Student: The target is an RNA-binding protein from Paracoccaceae, with this sequence: MAETPEPQALRLDKWLFHIRAFKTRGLAAARIEGGGVRVNGQPVRKPGRSIRPGDQITLSAKGQLRALRVIGLGVRRGPASEAQALYEDLDEG

The starting nanobody, numbered sequentially along its chain, is: QVQLVESGGGLVQAGGSLRLSCAASGFTSNILAYAWFRRAPGKEREFVAAIFIEGGPIYYADSVKGRFTISRDHAKNTVSLQMNSLRPEDTAVYYCAARARRRSGGGSPLSKRYWGQGTRVTVSA

Folding the sequences together gives this model.
């Protein structure tokens, strides 16, 4: 079996699902389409927008703002501890 | 005592190479990922590279991809960053980080990121 290169990009909706920001990928997609997400400061409405390690994601929900640095893309939606390793919360001390 | 201790920094000419190492000790629970970050004078800390223990995915910032290689030695609990083709803009303090699972933390985050003290890399023209 040939070794598969690691991906260096992932769809925004899938990444938000991997980090457990949303319970389903469909909810993540709806939030993106609704205008609640920025990538590197730019509003994004396409759930399929590619994001890469090092990108900054801003997520707006219910008047709350989260700023996240992409660390990893994830291979699956795993347990919460695995999900937390995929990003750095920029307000976390 | 949880510790991450970086080594291998120094002064190097542009085009040169350095290998950074980070020794992890005192962890009583699973380490989920290692990462390198850097902070240049007057700038925000930026992501450089990460290696995830389960499954082994490796990620690089675009600015270093193809020039830097992250690797780990499981037996020695050590992560390394091989830095080739160094440029003056790579000058920074490089920080090792590890994310480890928290044990028995009711209501707390399920994992925590730990930081080293940093090692200085200076790349002269």
């Amino acid at each position: 079996m040939a070794e598969t290169p690691e991906p260096q990009a992932l769809r925004l909706d899938k990444w938000l699902f991997h980090i457990r920001a949303f319970k389903t990928r469909g909810l993540a997609a709806a939030r993106i389409e609704g205008g609640g997400v920025r990538v590197n400061g730019q509003p994004v409405r396409k759930p399929g927008r590619s994001i890469r390690p090092g990108d900054q994601i801003t997520l707006s929900a219910k008047g709350q703002l989260r700023a996240l640095r992409v660390i990893g893309l994830g291979v699956r939606r795993g347990p919460a501890s695995e999900a937390q390793a995929l990003y750095e919360d920029l307000d976390e001390g | 005592q949880v510790q991450l201790v970086e080594s291998g920094g120094g002064l190097v000419q542009a085009g040169g190479s350095l290998r950074l190492s980070c020794a992890a000790s005192g962890f009583t629970s699973n380490i989920l990922a290692y990462a390198w970050f850097r902070r240049a004078p007057g700038k925000e800390r930026e992501f450089v590279a990460a290696i995830f223990i389960e499954g082994g995915p490796i990620y690089y910032a675009d600015s270093v991809k193809g020039r830097f290689t992250i690797s780990r030695d499981h037996a020695k609990n050590t992560v390394s960053l091989q830095m080739n083709s160094l440029r003056p803009e790579d000058t920074a303090v490089y920080y090792c980080a590890a994310r480890a699972r928290r044990r028995s933390g009711g209501g707390s985050p399920l994992s925590k990121r730990y930081w080293g003290q940093g090692t200085r890399v200076t790349v002269s023209a």

Tutor: Every structure and binding outcome here is computed, not measured.

Student: Could the binder swap R99->Y weaken the interaction with the target?

Tutor: Yes, it is predicted to weaken it greatly. R99, in the binder's CDR3 loop, lies against Q84 and A85 on a target helix, and the mutant has no reliable placement on the target. A rigid ring may fit poorly where a flexible arginine does well.

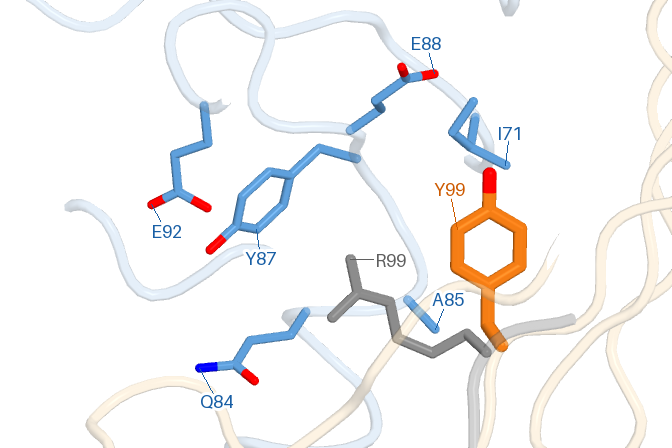
R99->Y near target Q84, A85 and Y87, with the old side chain gray, the new one orange and target residues blue. In every panel, a dashed line is a polar contact in that particular model; some don't hold up in repeat predictions, and the text doesn't count them.

Student: Does R113->N tend to improve or spoil binding?

Tutor: It is expected to spoil it badly. R113 in CDR3 hydrogen-bonds to the backbone of target Y87, while the mutant's binding position is uncertain. Asparagine can donate such a bond too, but is probably too short to reach.

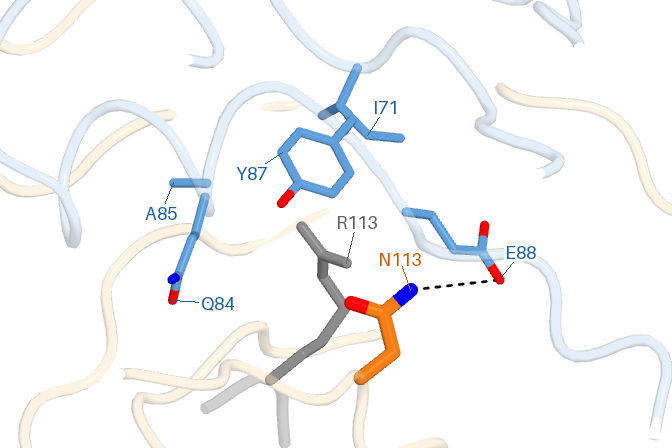
R113->N near target Y87 and E88.

Student: In which direction does F52->W/S111->Y push binding?

Tutor: Sharply downward, by prediction. F52 in CDR2 nestles against target I71, G72, A85 and L86, and S111 in CDR3 hydrogen-bonds with target S81 and Q84. No convincing complex emerges for the mutant. Either larger side chain could crowd the interface, but their effects cannot be separated.

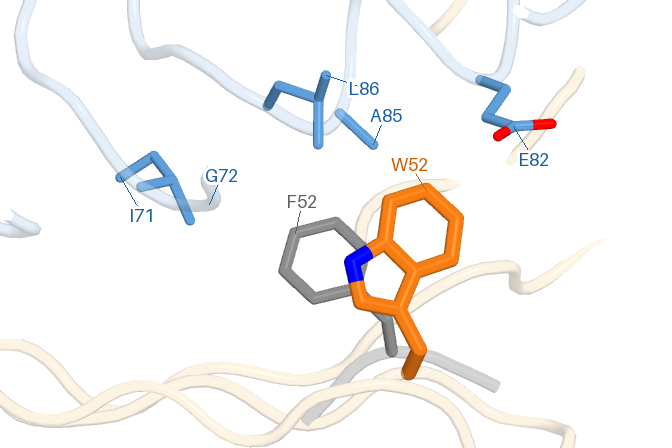
F52->W, laid onto the earlier design's pose, near target I71, G72, A85 and L86.

Student: Following Y59->H, how does the binder compare with the best design so far?

Tutor: It is predicted to bind far worse. Y59 in CDR2 rests against target P53, G72 and L73 and hydrogen-bonds to the backbone of target L73 and G74. The mutant cannot be placed reliably, perhaps because histidine is too short to supply both the packing and the bonds.

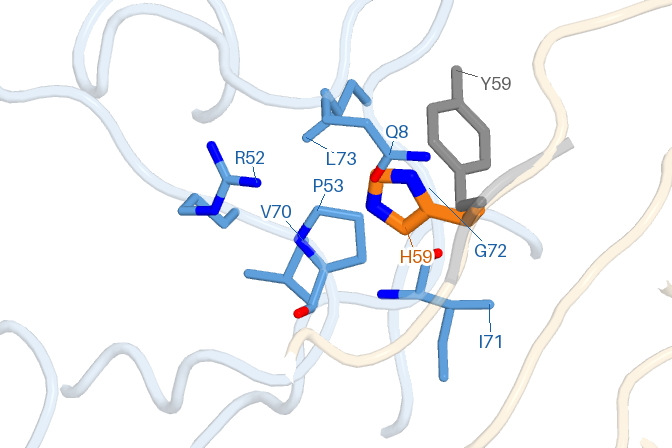
Y59->H, laid onto the earlier design's pose, near target P53, G72 and L73.

Student: Is the A50->R mutant an improvement?

Tutor: No, it is a large predicted step backward. A50 in CDR2 just grazes target I71, and with arginine the complex becomes uncertain. There may be little room for a long, charged side chain beside that hydrophobic residue.

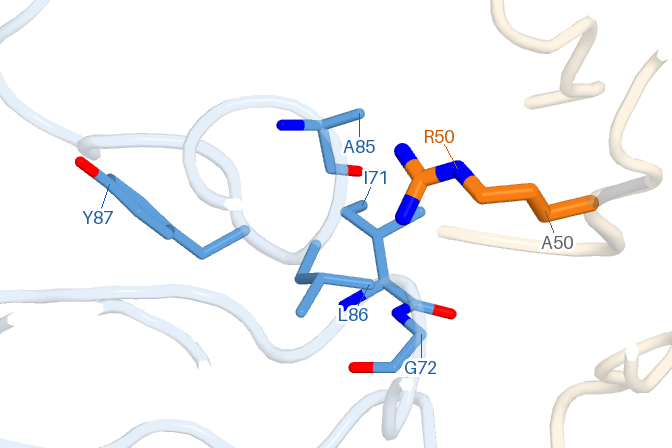
A50->R, laid onto the earlier design's pose, near target I71 and G72.

Student: Could G56->Y/R101->N weaken the interaction?

Tutor: Yes, a severe weakening is expected. G56 in CDR2 only brushes target E6, as R101 in CDR3 does target S81, yet the mutant lacks a dependable binding position. Such light contacts do not explain the loss or single out either swap.

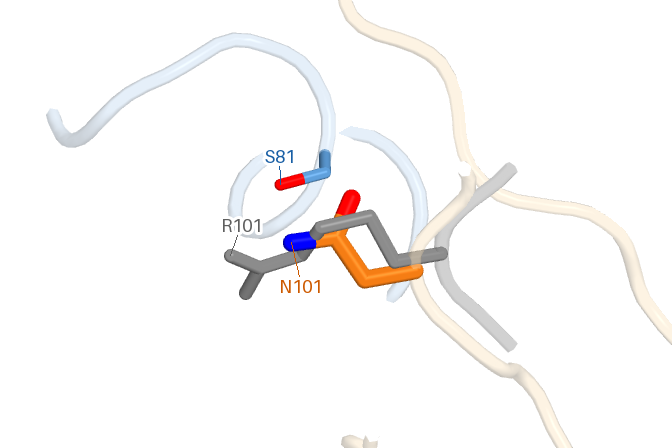
R101->N near target S81.

Student: Does L32->F tend to help or harm binding?

Tutor: It is predicted to harm it greatly. L32 in CDR1 leans on S81 of the target helix, and the mutant finds no clear fit. Both side chains are hydrophobic, so the ring's size or shape may be the problem.

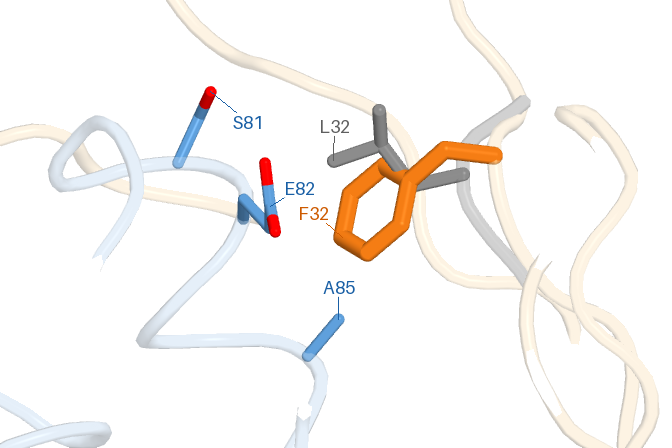
L32->F, laid onto the earlier design's pose, near target S81, E82 and A85.

Student: Which way does F52->D/S111->L push binding?

Tutor: Far down in the prediction, with no trustworthy complex. Aspartate puts a charge where the binder's F52 meets hydrophobic target I71 and L86. Leucine removes the hydroxyl of binder S111 beside target S81 and Q84. Either swap could account for the loss.

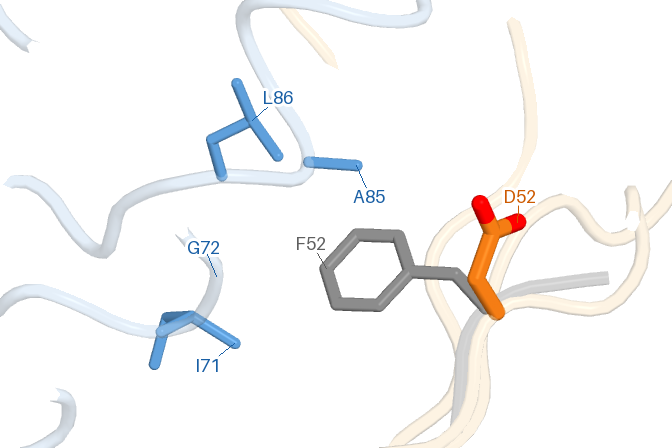
F52->D, laid onto the earlier design's pose, near target I71, A85 and L86.

Student: After L32->D/I58->Q, how does the binder compare?

Tutor: Its computed binding is far worse, and its placement is unclear. Binder L32's contact with target S81 is at stake, and aspartate might be repelled by nearby target E82. I58 in CDR2 only skims target E6 and Q8, but its swap may contribute too.

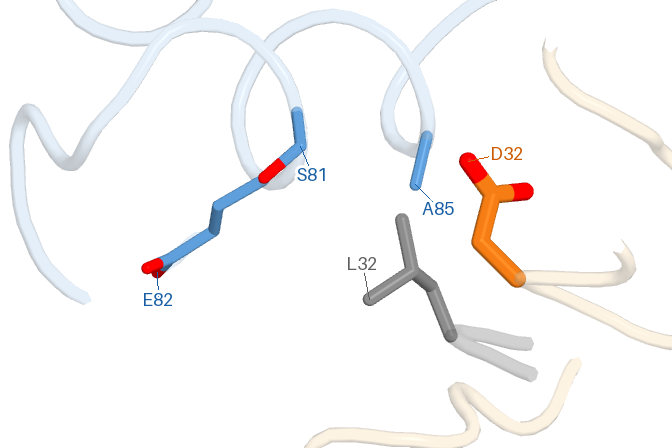
L32->D near target S81, E82 and A85.

Student: Is L32->H an improvement?

Tutor: No, it is a predicted step backward, though a smaller one than the other mutants at this position. Again, a defined contact with target S81 gives way to an uncertain complex. Leucine's moderate size and nonpolar surface seem to suit this spot.

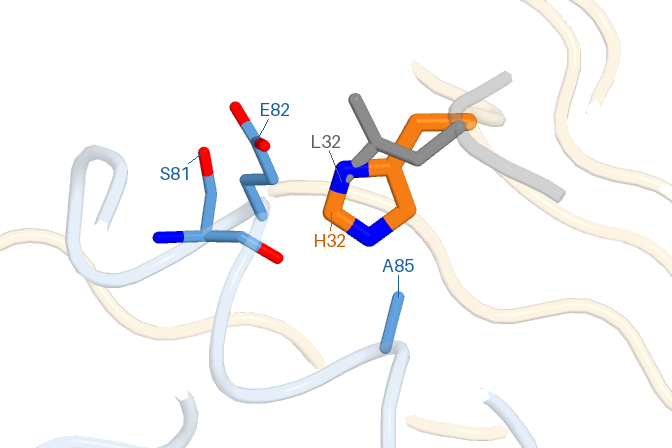
L32->H near target S81, E82 and A85.

Student: Could P57->S weaken the interaction?

Tutor: Unlikely; it is predicted to strengthen it. P57 in CDR2 makes only glancing contact with target E6 and V75, whereas serine hydrogen-bonds to that glutamate. The bond may help, as may freeing the backbone from proline's ring. This mutant replaces the starting nanobody as the best design so far.

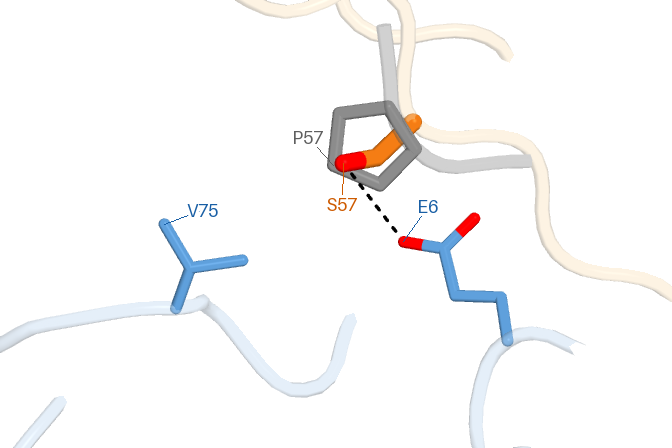
P57->S near target E6 and V75.

Student: Does adding P109->E/L110->G tend to improve or spoil binding?

Tutor: It is expected to improve it, and both CDR3 swaps are carried forward. Binder P109 grazes target Q84, while E109 has no lasting contact. Binder L110 sits against target A80 and S81 and bonds through its backbone to target Q84, while G110 merely brushes them. Binder S111 also loses a hydrogen bond to target Q84.

These reduced contacts do not explain the gain. The loop may settle more comfortably, but neither swap can take the credit alone.

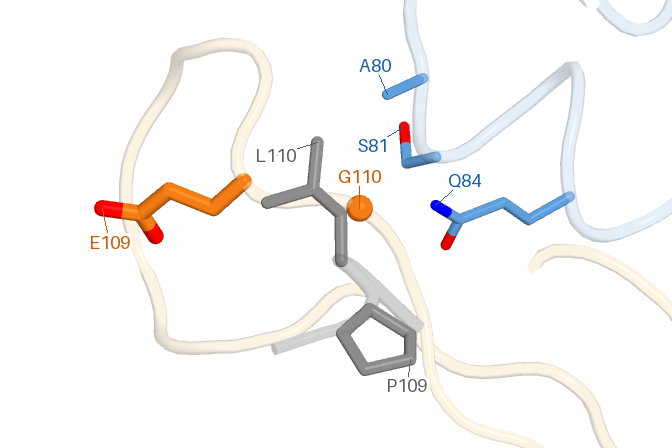
P109->E/L110->G near target A80, S81 and Q84.

Student: In which direction does I58->T/R99->K push binding?

Tutor: Steeply downward, by prediction. In the best design so far, I58 bonds through its backbone to target Q8, whereas threonine only skims target E3, E6 and Q8. Binder K99 keeps arginine's bond to the target Q84 backbone and adds one to target Y87, but stops packing against Q84.

Elsewhere, binder S111 and R113 lose their bonds to the target backbone, and binder W115 leaves target E88. The disturbance seems to spread beyond the two swaps.

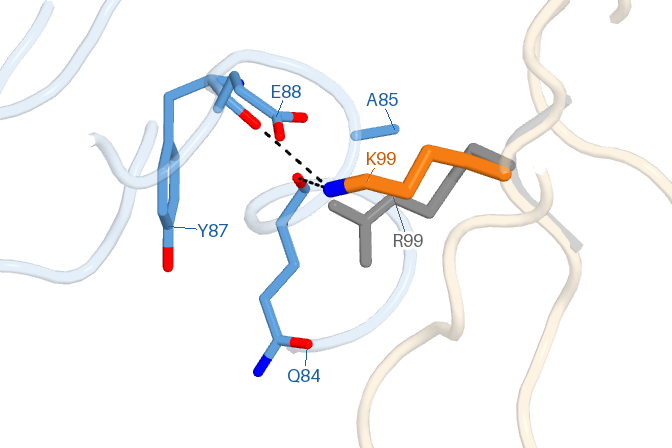
R99->K near target Q84, A85, Y87 and E88.

Student: Following R99->K alone, how does the binder compare with the best design so far?

Tutor: It is predicted to bind far worse. Lysine keeps the charge, the bond to the target Q84 backbone and the packing against target Q84 and A85, and binder E109 even gains contact with target A80. The contacts leave the loss unexplained, though arginine's broad, flat tip may matter.

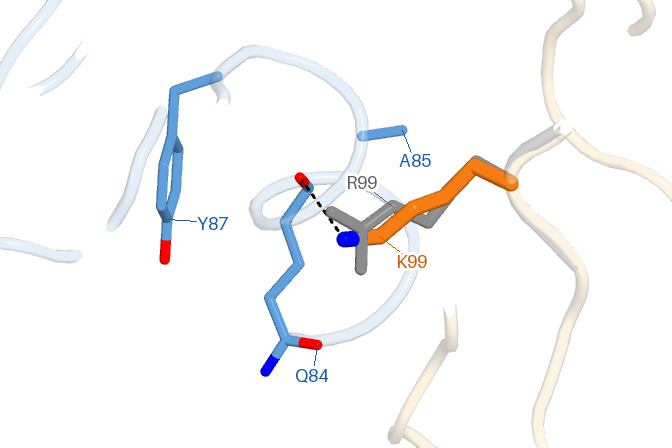
R99->K near target Q84, A85 and Y87.

Student: Is S57->F an improvement?

Tutor: No, its predicted binding is on par, so serine stays. In the best design so far, S57 only brushes target E6, while phenylalanine lies against target E6 and V75. Since such different residues perform alike, the earlier gain may owe more to removing proline than to a hydrogen bond.

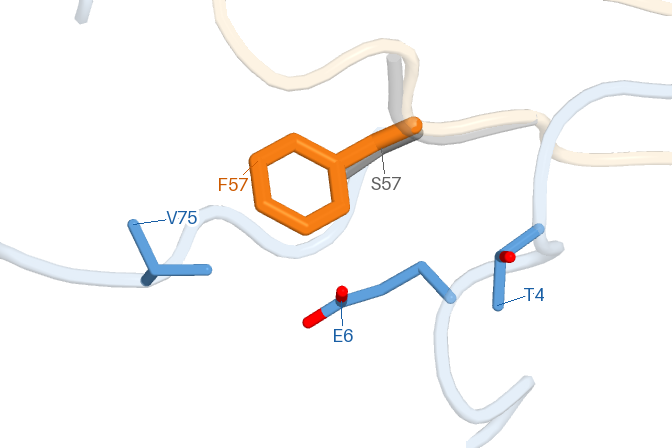
S57->F near target T4, E6 and V75.

Student: Could R113->T weaken the interaction?

Tutor: Yes, a large loss is predicted. Binder R113 bonds to the backbone of target Y87 and lies along target E88, while threonine holds no stable contact. Binder R99 picks up a bond to Y87 and binder L32 reaches target A85, but binder S111 loses its bond to target S81. As with asparagine, reach and positive charge are probably missed.

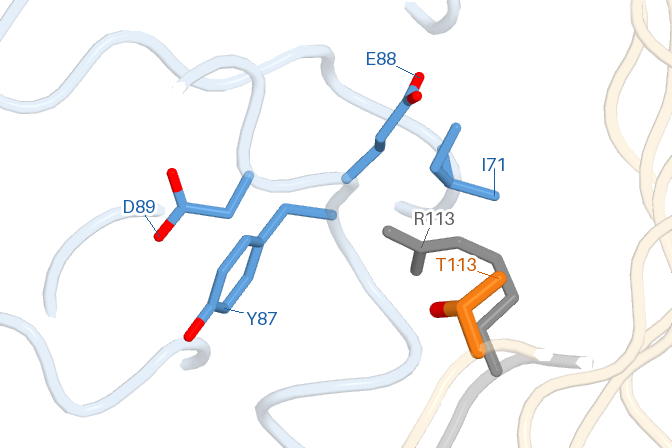
R113->T near target Y87 and E88.

Student: Does Y59->E/R113->Y tend to help or harm binding?

Tutor: It is expected to harm it severely, leaving no clear binding position. Glutamate lacks the ring that binder Y59 lays against target P53, G72 and L73. Tyrosine lacks the charge that binder R113 brings beside target E88. Either or both could be responsible.

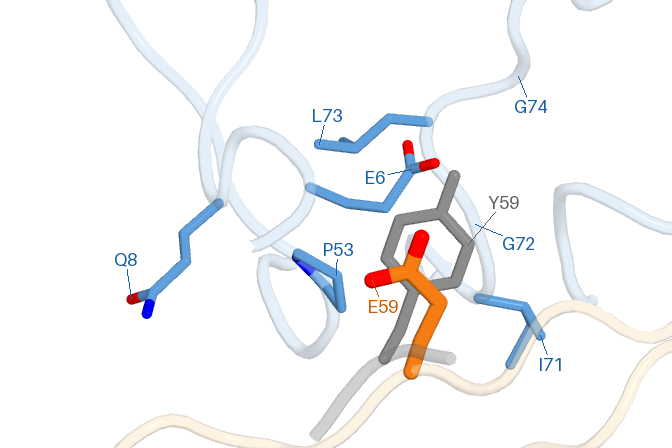
Y59->E near target P53, G72, L73 and G74.

Student: Which way does Y59->F/R99->Y push binding?

Tutor: Far downward in the prediction, without a reliable complex. Phenylalanine lacks the hydroxyl that presumably bonds to the backbone of target L73 and G74. However, R99->Y, beside target Q84 and A85, is already damaging in the starting design, so this mutant cannot tell us the hydroxyl's worth.

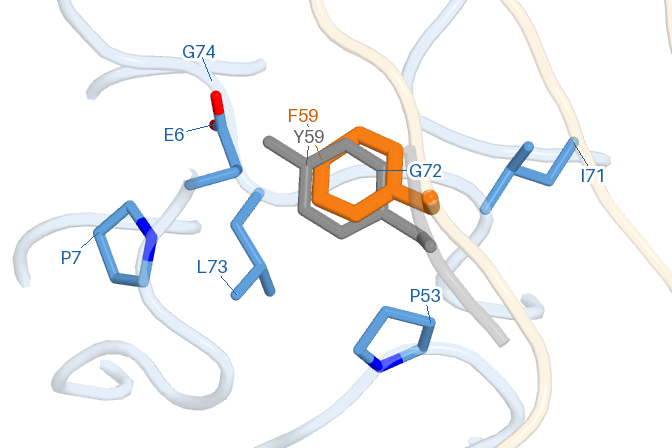
Y59->F near target P53, L73 and G74.

Student: Following I53->V, how does the binder compare?

Tutor: It is predicted to bind comparably, and the swap is not kept. Neither residue at this CDR2 position touches the target consistently, which may be why the trim is tolerated. Binder Y60 gains a bond from its backbone to target Q8, while binder F52 loses contact with target I71.

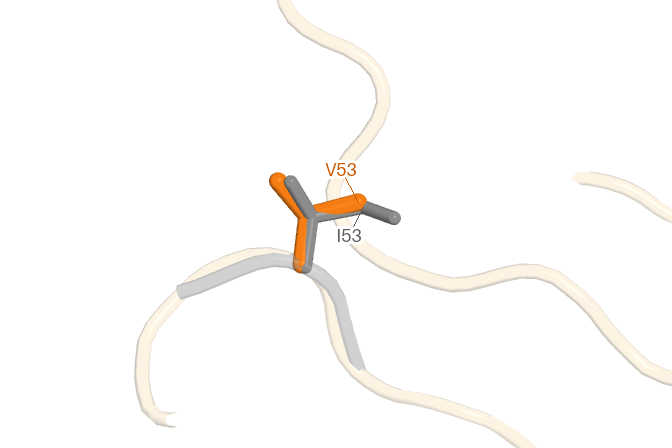
I53->V, with no target residue close enough to be drawn.

Student: Which design is best overall?

Tutor: The one carrying P57->S/P109->E/L110->G. It is predicted to bind far better than the start, with moderate confidence in its modelled interface. Its sequence is: QVQLVESGGGLVQAGGSLRLSCAASGFTSNILAYAWFRRAPGKEREFVAAIFIEGGSIYYADSVKGRFTISRDHAKNTVSLQMNSLRPEDTAVYYCAARARRRSGGGSEGSKRYWGQGTRVTVSA

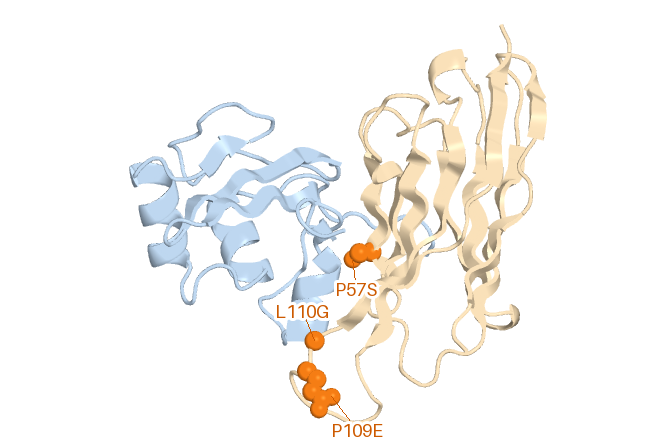
The final complex, with the target pale blue, the binder pale orange and the side chains that differ from the start as orange spheres.

Student: What does this target want from a binder?

Tutor: The predictions favor aromatic residues over the target's patch around P53, I71 and G72, supplied by binder F52 and Y59, with the tyrosine also bonding to backbone. Framework F37 and F47 join that packing, and binder R45 and D62 form salt bridges with target E88 and R52 respectively, though no swap tests these four.

Along the target's S81 to E88 stretch, they favor a binder with leucine at 32, a small hydrogen-bonding serine at 111, and arginines at 99 and 113 that reach the target backbone. The evidence for binder F52 and S111 comes only from paired swaps.

In the binder, they argue against arginine at 50, rings at 32, histidine at 59, short residues at 113 and even lysine at 99. The predicted gains come from loop positions around those anchors: replacing proline at 57, and pairing glutamate at 109 with glycine at 110.